# Substitutions in a minibinder against a bacterial winged helix-turn-helix protein

Target, a winged helix-turn-helix domain-containing protein: MAKTTSNDELARHIERLVQEHIAESRRAAQEALDRAFGSATAPKTARLVSKRRAGGRRRPPEEVAEIGERLYGAICAHPGEGMAAFAAEIGTTVSELHRPMTRLKRDGRIRSVGKRHLTRYFPIATSS

Starting binder: SMGMYALMELAMKMILRNARRQGLSEKQTEDMVSRVVAMMYRRYQEAGLLGLEEAADAAAYDDQ

Modelled complex:
């Protein structure tokens, strides 16, 4: 039987780190909130308002932004995918997505992680 | 404290180091990155922490 378990072991190791980080993030956020308010009253559970529609922005005319909006929608639907996946989803090429992607990043609408062909893209819930 | 996206960068470095050690192909490495990144995002989303991570990240950025 071929040995493929080392990749599975790495994935499991990362999964444990994520679980530990989730627990630490909750603890650290709780402590930061308590310190920031210095309160005898706990702050309310602040579920942050998830992203709002871009409709509240002073956006330019729709033609130039249409590919960018479709790209943003695709990123929201499939966070963590790479450029090739979004190009396939939208039905265009990677070359056509470079400018819209760069613009979304400059506008603070999305964030990227990784480099080159490993870059993965995520929506930012709050942006001004 | 470290945010989710910083942990993703760390995880990607771990995946790249492992791929180099094992002689994995570029395709295998890309697939592993995609799998792990999607798993991480889903875990934080299911935990309800995406908003908290962004709020804590913004607060640390502004306060610190």
């Amino acid at each position: 039987m071929a040995k493929t378990t080392s990749n599975d072991e790495l994935a499991r190791h990362i999964e444990r780190l994520v679980q530990e980080h989730i627990a630490e993030s909750r603890r650290a956020a709780q402590e930061a909130l308590d310190r920031a308010f210095g309160s005898a009253t706990a702050p309310k559970t602040a579920r942050l308002v998830s992203k709002r529609r871009a409709g509240g922005r002073r956006r330019p005319p729709e033609e130039v932004a249409e590919i960018g909006e479709r790209l943003y929608g695709a990123i929201c639907a499939h966070p963590g995918e790479g450029m090739a996946a979004f190009a396939a989803e939208i039905g265009t090429t990677v070359s056509e997505l470079h400018r819209p992607m760069t613009r979304l990043k400059r506008d603070g609408r999305i964030r990227s992680v990784g480099k080159r062909h490993l870059t993965r893209y995520f929506p930012i819930a709050t942006s001004s | 404290s470290m945010g989710m996206y910083a942990l993703m960068e760390l995880a990607m470095k771990m995946i790249l180091r492992n791929a180099r050690r094992q002689g994995l192909s570029e395709k295998q490495t890309e697939d592993m990155v995609s799998r792990v990144v999607a798993m991480m995002y889903r875990r934080y989303q299911e935990a309800g922490l995406l908003g908290l991570e962004e709020a804590a990240d913004a607060a640390a950025y502004d306060d610190q």

The site has two parts. One is a helix near the target's N-terminus, with a hydrophobic stripe of L10, I14, L17, V18 and I22. The other combines strands bearing R111, V113, R120 and F122 with nearby loops around P79, L118 and A125. The binder has 64 residues in three helices.

Every structure and effect on binding here is a model's prediction, plausible but not measured. The starting binder is the first running best.

## Trial 1: E54L

Introduce E54L and what you get is no real shift in predicted binding. In binder helix 3, E54 rests against target A125 and hydrogen-bonds to its backbone. Leucine has no polar side chain and only grazes I124 and A125. Binder E53 also loses its hydrogen bond to target S25. These bonds appear dispensable here, and the running best stands.

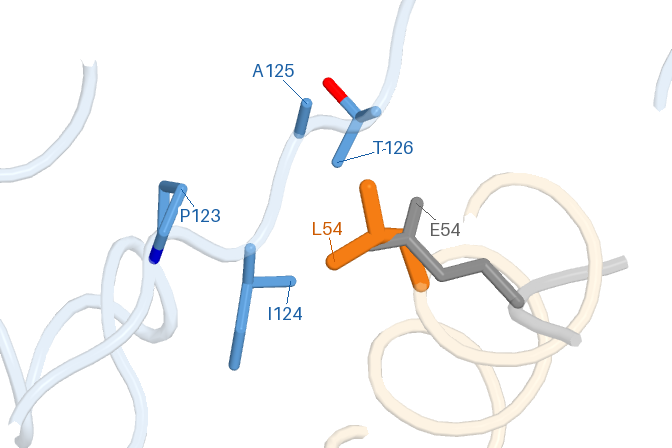
E54L near target I124 and A125, with the old side chain gray, the new one orange and target residues blue. Here and below, any dashes link polar atoms that lie close in one sampled model; the description keeps to bonds found in a majority of the models.

## Trial 2: E26K

Here E26K keeps modelled binding about steady. The helix 2 glutamate hardly reaches target H117, whereas lysine lies against it. Elsewhere, binder R43 loses contact with target V18. The charge at this position seems to matter little, and E26 stays.

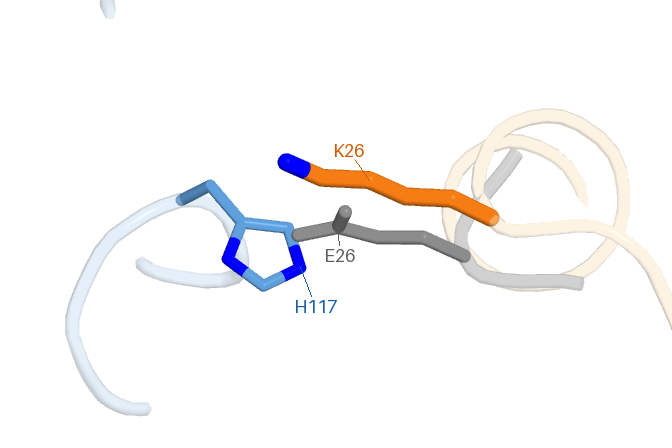
E26K beside target H117.

## Trial 3: V37Y

V37Y is scored next. Predicted verdict: neutral. In helix 2, valine sits against target G80, R120 and F122, and the larger tyrosine exchanges G80 for V113. Meanwhile binder M12 leaves V113 and G114, and binder E9 loses its hydrogen bond to the G114 backbone. The ring may simply replace contacts that helix 1 already supplies. V37 stays.

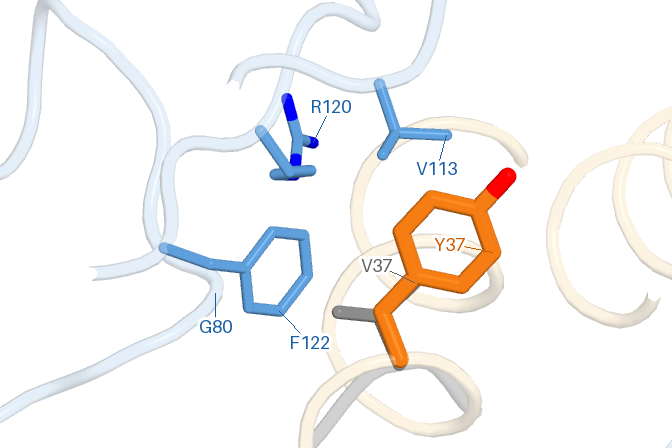
V37Y among target G80, V113, R120 and F122.

## Trial 4: M12E

Here M12E is examined. Predicted binding is diminished by it. The helix 1 methionine covers target V113 and G114, while glutamate touches only L118. Binder Y41 gains target P123, but binder E9, V36 and R43 lose contacts. A carboxylate is probably a poor replacement for a flexible, nonpolar side chain on this surface. M12 stays.

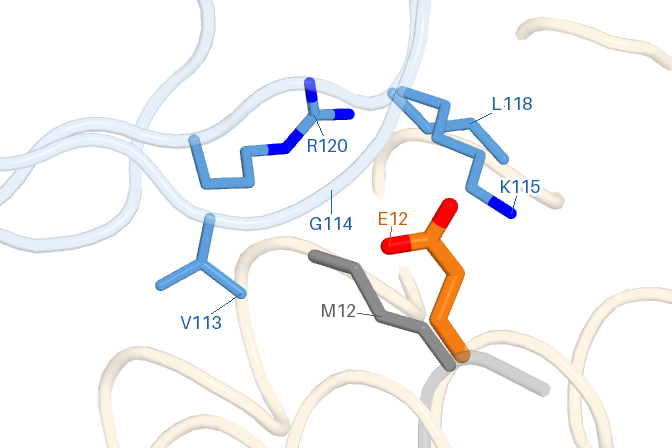
M12E near target V113, G114 and L118.

## Trial 5: L49K

With L49K, predicted binding deteriorates sharply versus the running best. The helix 3 leucine nestles against target I22 and R26. The lysine variant cannot be placed reliably on the target, so its contacts are unknown. A positive charge beside R26, together with lost hydrophobic cover for I22, is a plausible cause. L49 stays.

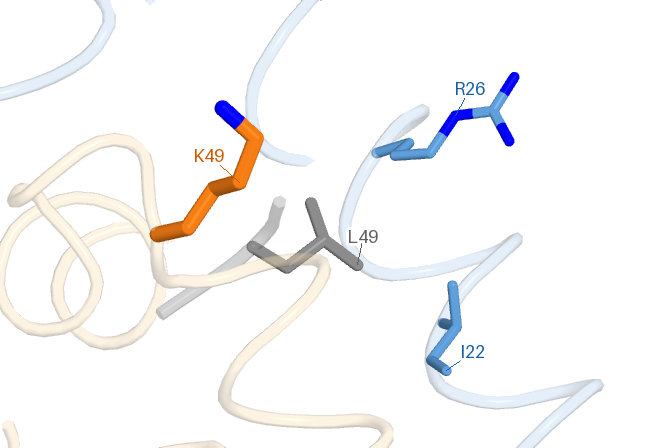
L49K near target I22 and R26, with the variant laid onto the earlier design's pose.

## Trial 6: R35E

Introduce R35E and computed binding hardly moves. In helix 2, R35 forms a salt bridge with target D8, whereas glutamate makes no lasting contact with the target. The bridge seems to add little, perhaps because water competes for both charges. R35 stays.

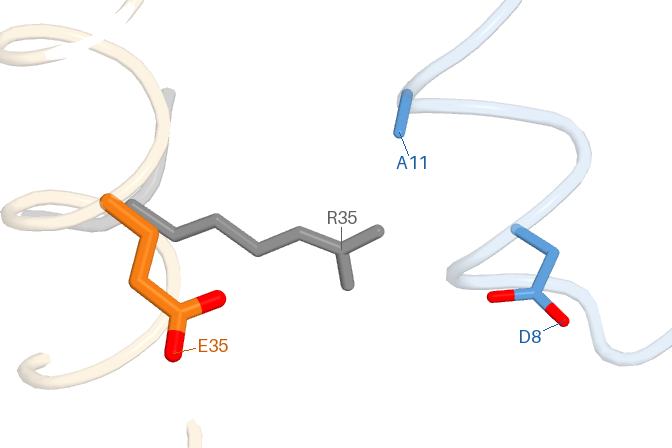
R35E near target D8 and A11.

## Trial 7: A38S

Here A38S raises predicted binding. The helix 2 alanine has no consistent target contact, but serine hydrogen-bonds to the backbone of target P79. Binder Y41 also gains target P123, while binder E53 loses its bond to target S25. The hydroxyl probably secures the loop with very little added bulk. A38S joins the running best.

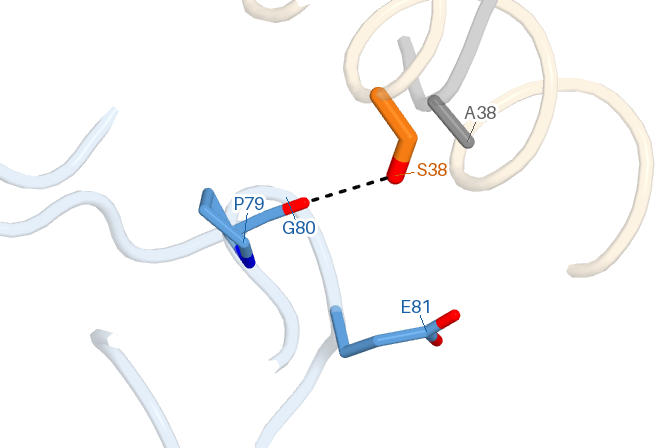
A38S beside target P79, G80 and E81.

## Trial 8: N18H

N18H is scored on the A38S background. Predicted verdict: a gain. In helix 1, asparagine hydrogen-bonds to target N7 and leans on L10. Histidine keeps both interactions and also meets S6. Its ring likely helps by offering more surface while remaining a hydrogen-bond partner. The running best now carries A38S and N18H.

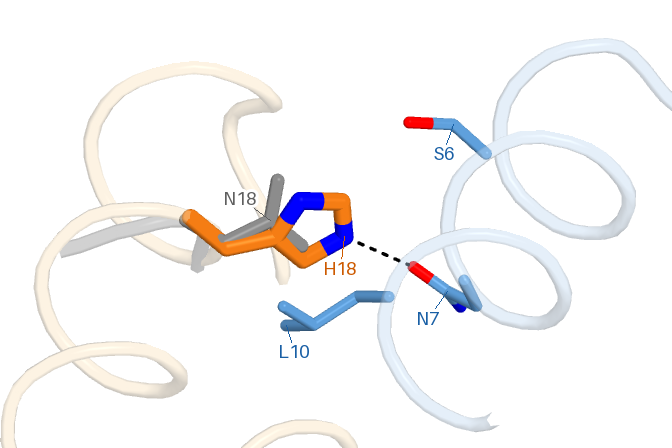
N18H beside target S6, N7 and L10.

## Trial 9: Y41H

Here Y41H is examined. Modelled binding is greatly diminished by it. The helix 2 tyrosine fits against target P79, F122 and P123, while histidine reaches only the first two. Prolines and phenylalanine pair well with aromatic faces, and the smaller, more polar ring probably fills this hydrophobic patch less well. Y41 stays.

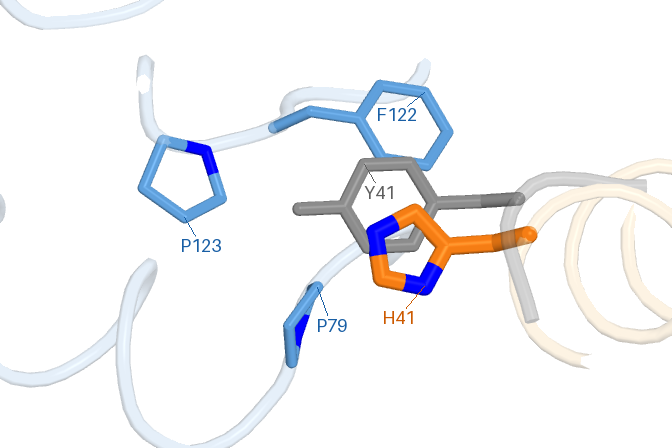
Y41H against target P79, F122 and P123.

## Trial 10: Q22F

With Q22F, predicted binding falls below the running best. In helix 1, Q22 has a hydrogen bond to target K3 that involves the backbone. The variant loses it, placing phenylalanine against target S6, and binder L24 picks up target N7. Nonpolar contact with this polar stretch seems a poor trade for the bond. Q22 stays.

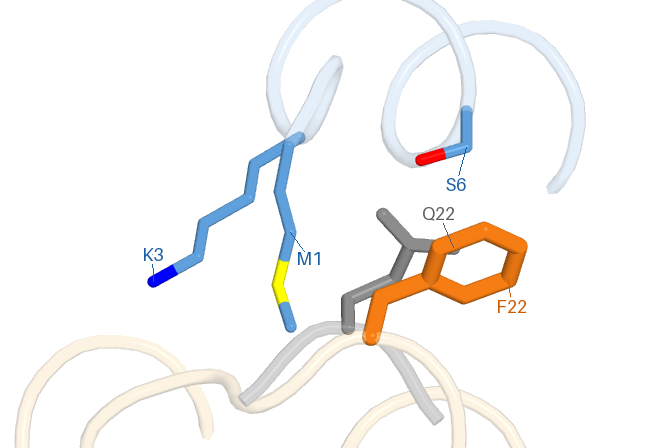
Q22F near target M1, K3 and S6.

## Trial 11: V33I

Introduce V33I and the prediction is a decline in binding. In helix 2, valine contacts target R120, and isoleucine adds L118. However, binder E30 and E26 lose their packing against target L118 and H117, respectively, and binder M14 slips off target I14. Even one extra carbon may disturb the surrounding fit. V33 stays.

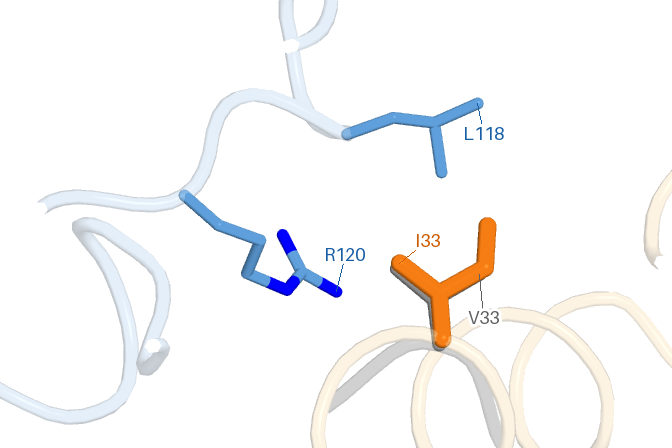
V33I beside target L118 and R120.

## Trial 12: H18I

Here H18I lowers predicted binding steeply. Histidine's contacts with target S6, N7 and L10 vanish, and isoleucine turns up against target V18 and I22, farther along the helix. That suggests a different pose, as do new contacts from binder M40 and Y61 and lost ones from I15, Q22 and E54. Asparagine and histidine both hydrogen-bond to N7, which may help hold the binder in register. H18 stays.

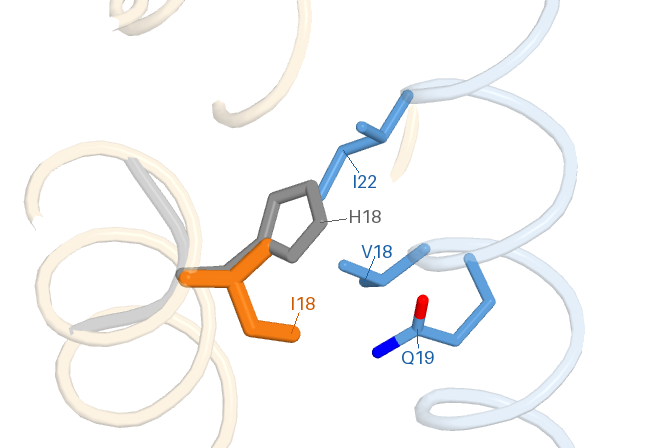
H18I with target V18, Q19 and I22, and the old binder laid onto the new pose.

## Trial 13: G3H

G3H is scored next. Predicted verdict: a large loss. In the binder's N-terminal loop, glycine and histidine alike only brush target H21. Farther away, binder Q22 loses its bond to target K3, and binder E54 loses its packing on I124 and its bond to A125. The local contacts do not explain the drop, though glycine's backbone freedom may matter. G3 stays.

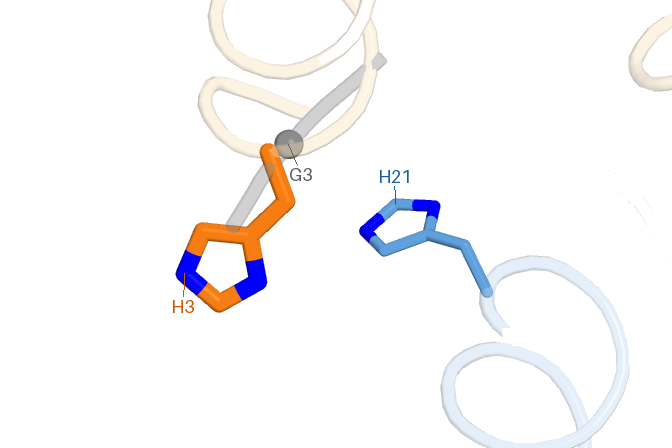
G3H near target H21.

## Trial 14: V36F

Here V36F is examined. Predicted binding is weakened by it. The helix 2 valine meets target I14, and phenylalanine spreads across target L10, A11 and I14. In exchange, binder A11 and M14 lose I14, and binder Q22 loses its bond to target K3. The ring probably crowds helix 1 away from the hydrophobic stripe. V36 stays.

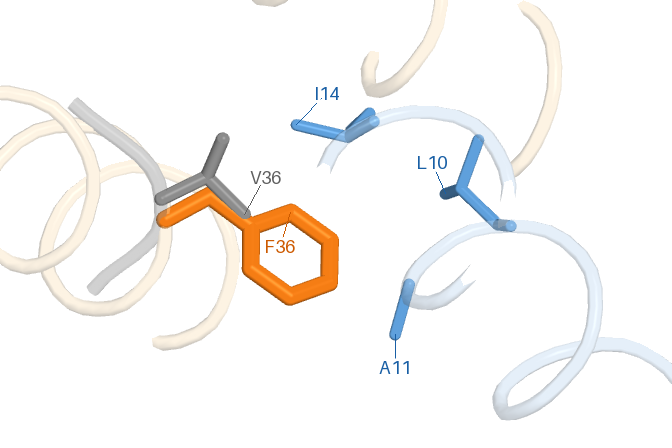
V36F against target L10, A11 and I14.

## Trial 15: D57E

With D57E, computed binding deteriorates versus the running best. In helix 3, both acids form a salt bridge with target R111, and glutamate also lies along it. Yet binder Y44 loses target V18, and binder E54 loses its bond to the A125 backbone. The longer side chain may keep the bridge only by nudging the binder out of place. D57 stays.

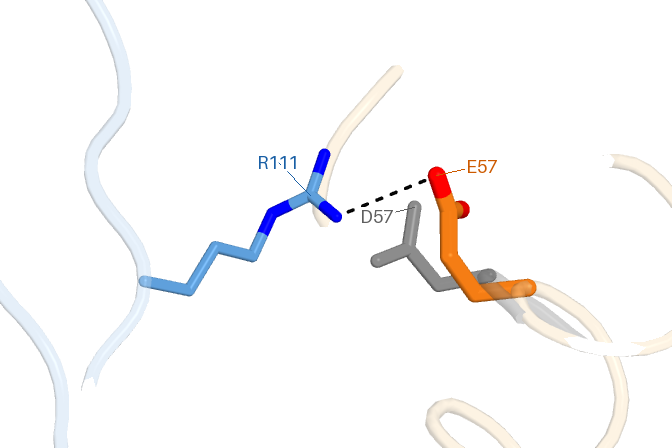
D57E beside target R111.

## Trial 16: M12E

Introduce M12E again, now alongside A38S and N18H, and the result is a large decline in predicted binding. Methionine here spans target V113, G114 and L118, while glutamate keeps only L118. The same contacts disappear on both backgrounds, supporting the idea that this position needs a nonpolar side chain. M12 stays.

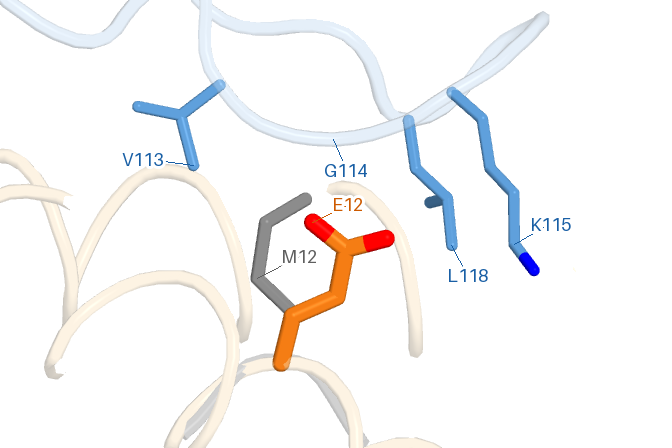
M12E with target V113, G114, K115 and L118.

## Trial 17: A47W

Here A47W lowers modelled binding substantially. In helix 2, alanine touches target I22, and tryptophan extends to R26 as well. Binder L24 and R43 gain contacts, but binder V36 loses target I14, and R43 and Y44 both lose target V18. The bulky indole likely levers helix 2 off the stripe. A47 stays.

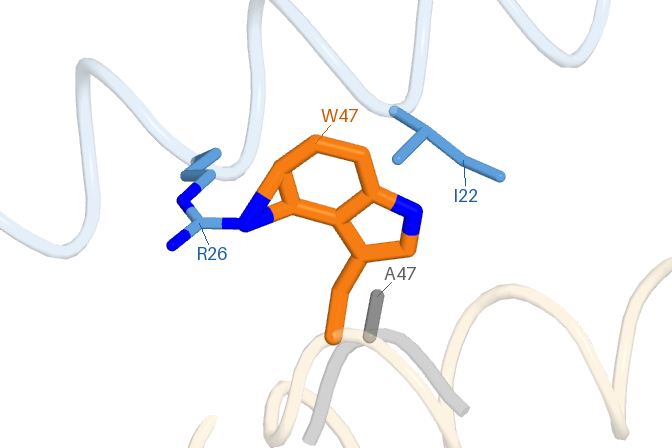
A47W against target I22 and R26.

## The resulting design

The overall best is the design from trial 8, carrying A38S and N18H. It is predicted to bind far better than the start, with a confidently modelled interface.

Final binder: SMGMYALMELAMKMILRHARRQGLSEKQTEDMVSRVVSMMYRRYQEAGLLGLEEAADAAAYDDQ

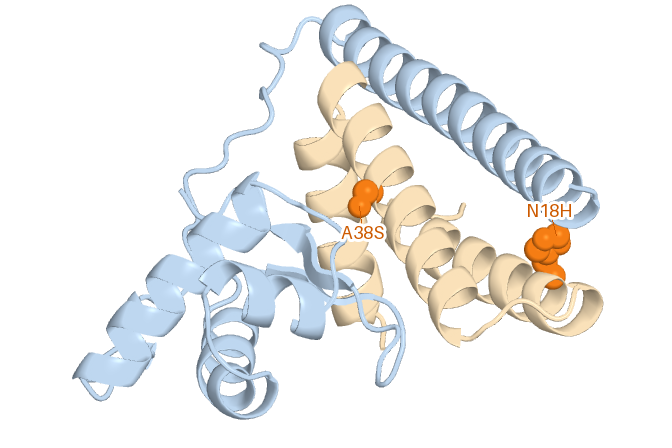
The whole final complex, with the target pale blue, the binder pale orange and the side chains that differ from the start as orange spheres.

## What this target wants

The predictions favor a snug, largely nonpolar fit over both parts of the site. Binder M12 supplies a flexible hydrophobic chain to target V113, G114 and L118, and Y41 supplies a large aromatic ring to P79, F122 and P123. Binder L49 covers target I22, with compact V36 and A47 completing the fit along that helix. Binder L7, M14, I15, M40 and Y44 also line the stripe, though they are untested.

Around this core, the predictions favor well-placed polar groups: serine at binder position 38 for the target P79 backbone, histidine at 18 for N7, glutamine at 22 near K3, and the short aspartate at 57 for R111. Binder positions 26, 35, 37 and 54 tolerate the substitutions tried, without a predicted gain.

The changes to avoid are charge at binder positions 12 and 49, a smaller polar ring at 41, nonpolar replacements at 18 and 22, and extra bulk at 3, 33, 36 and 47. A larger side chain often gains a contact of its own while its neighbors lose theirs, so the predictions favor additions that leave the surrounding fit intact.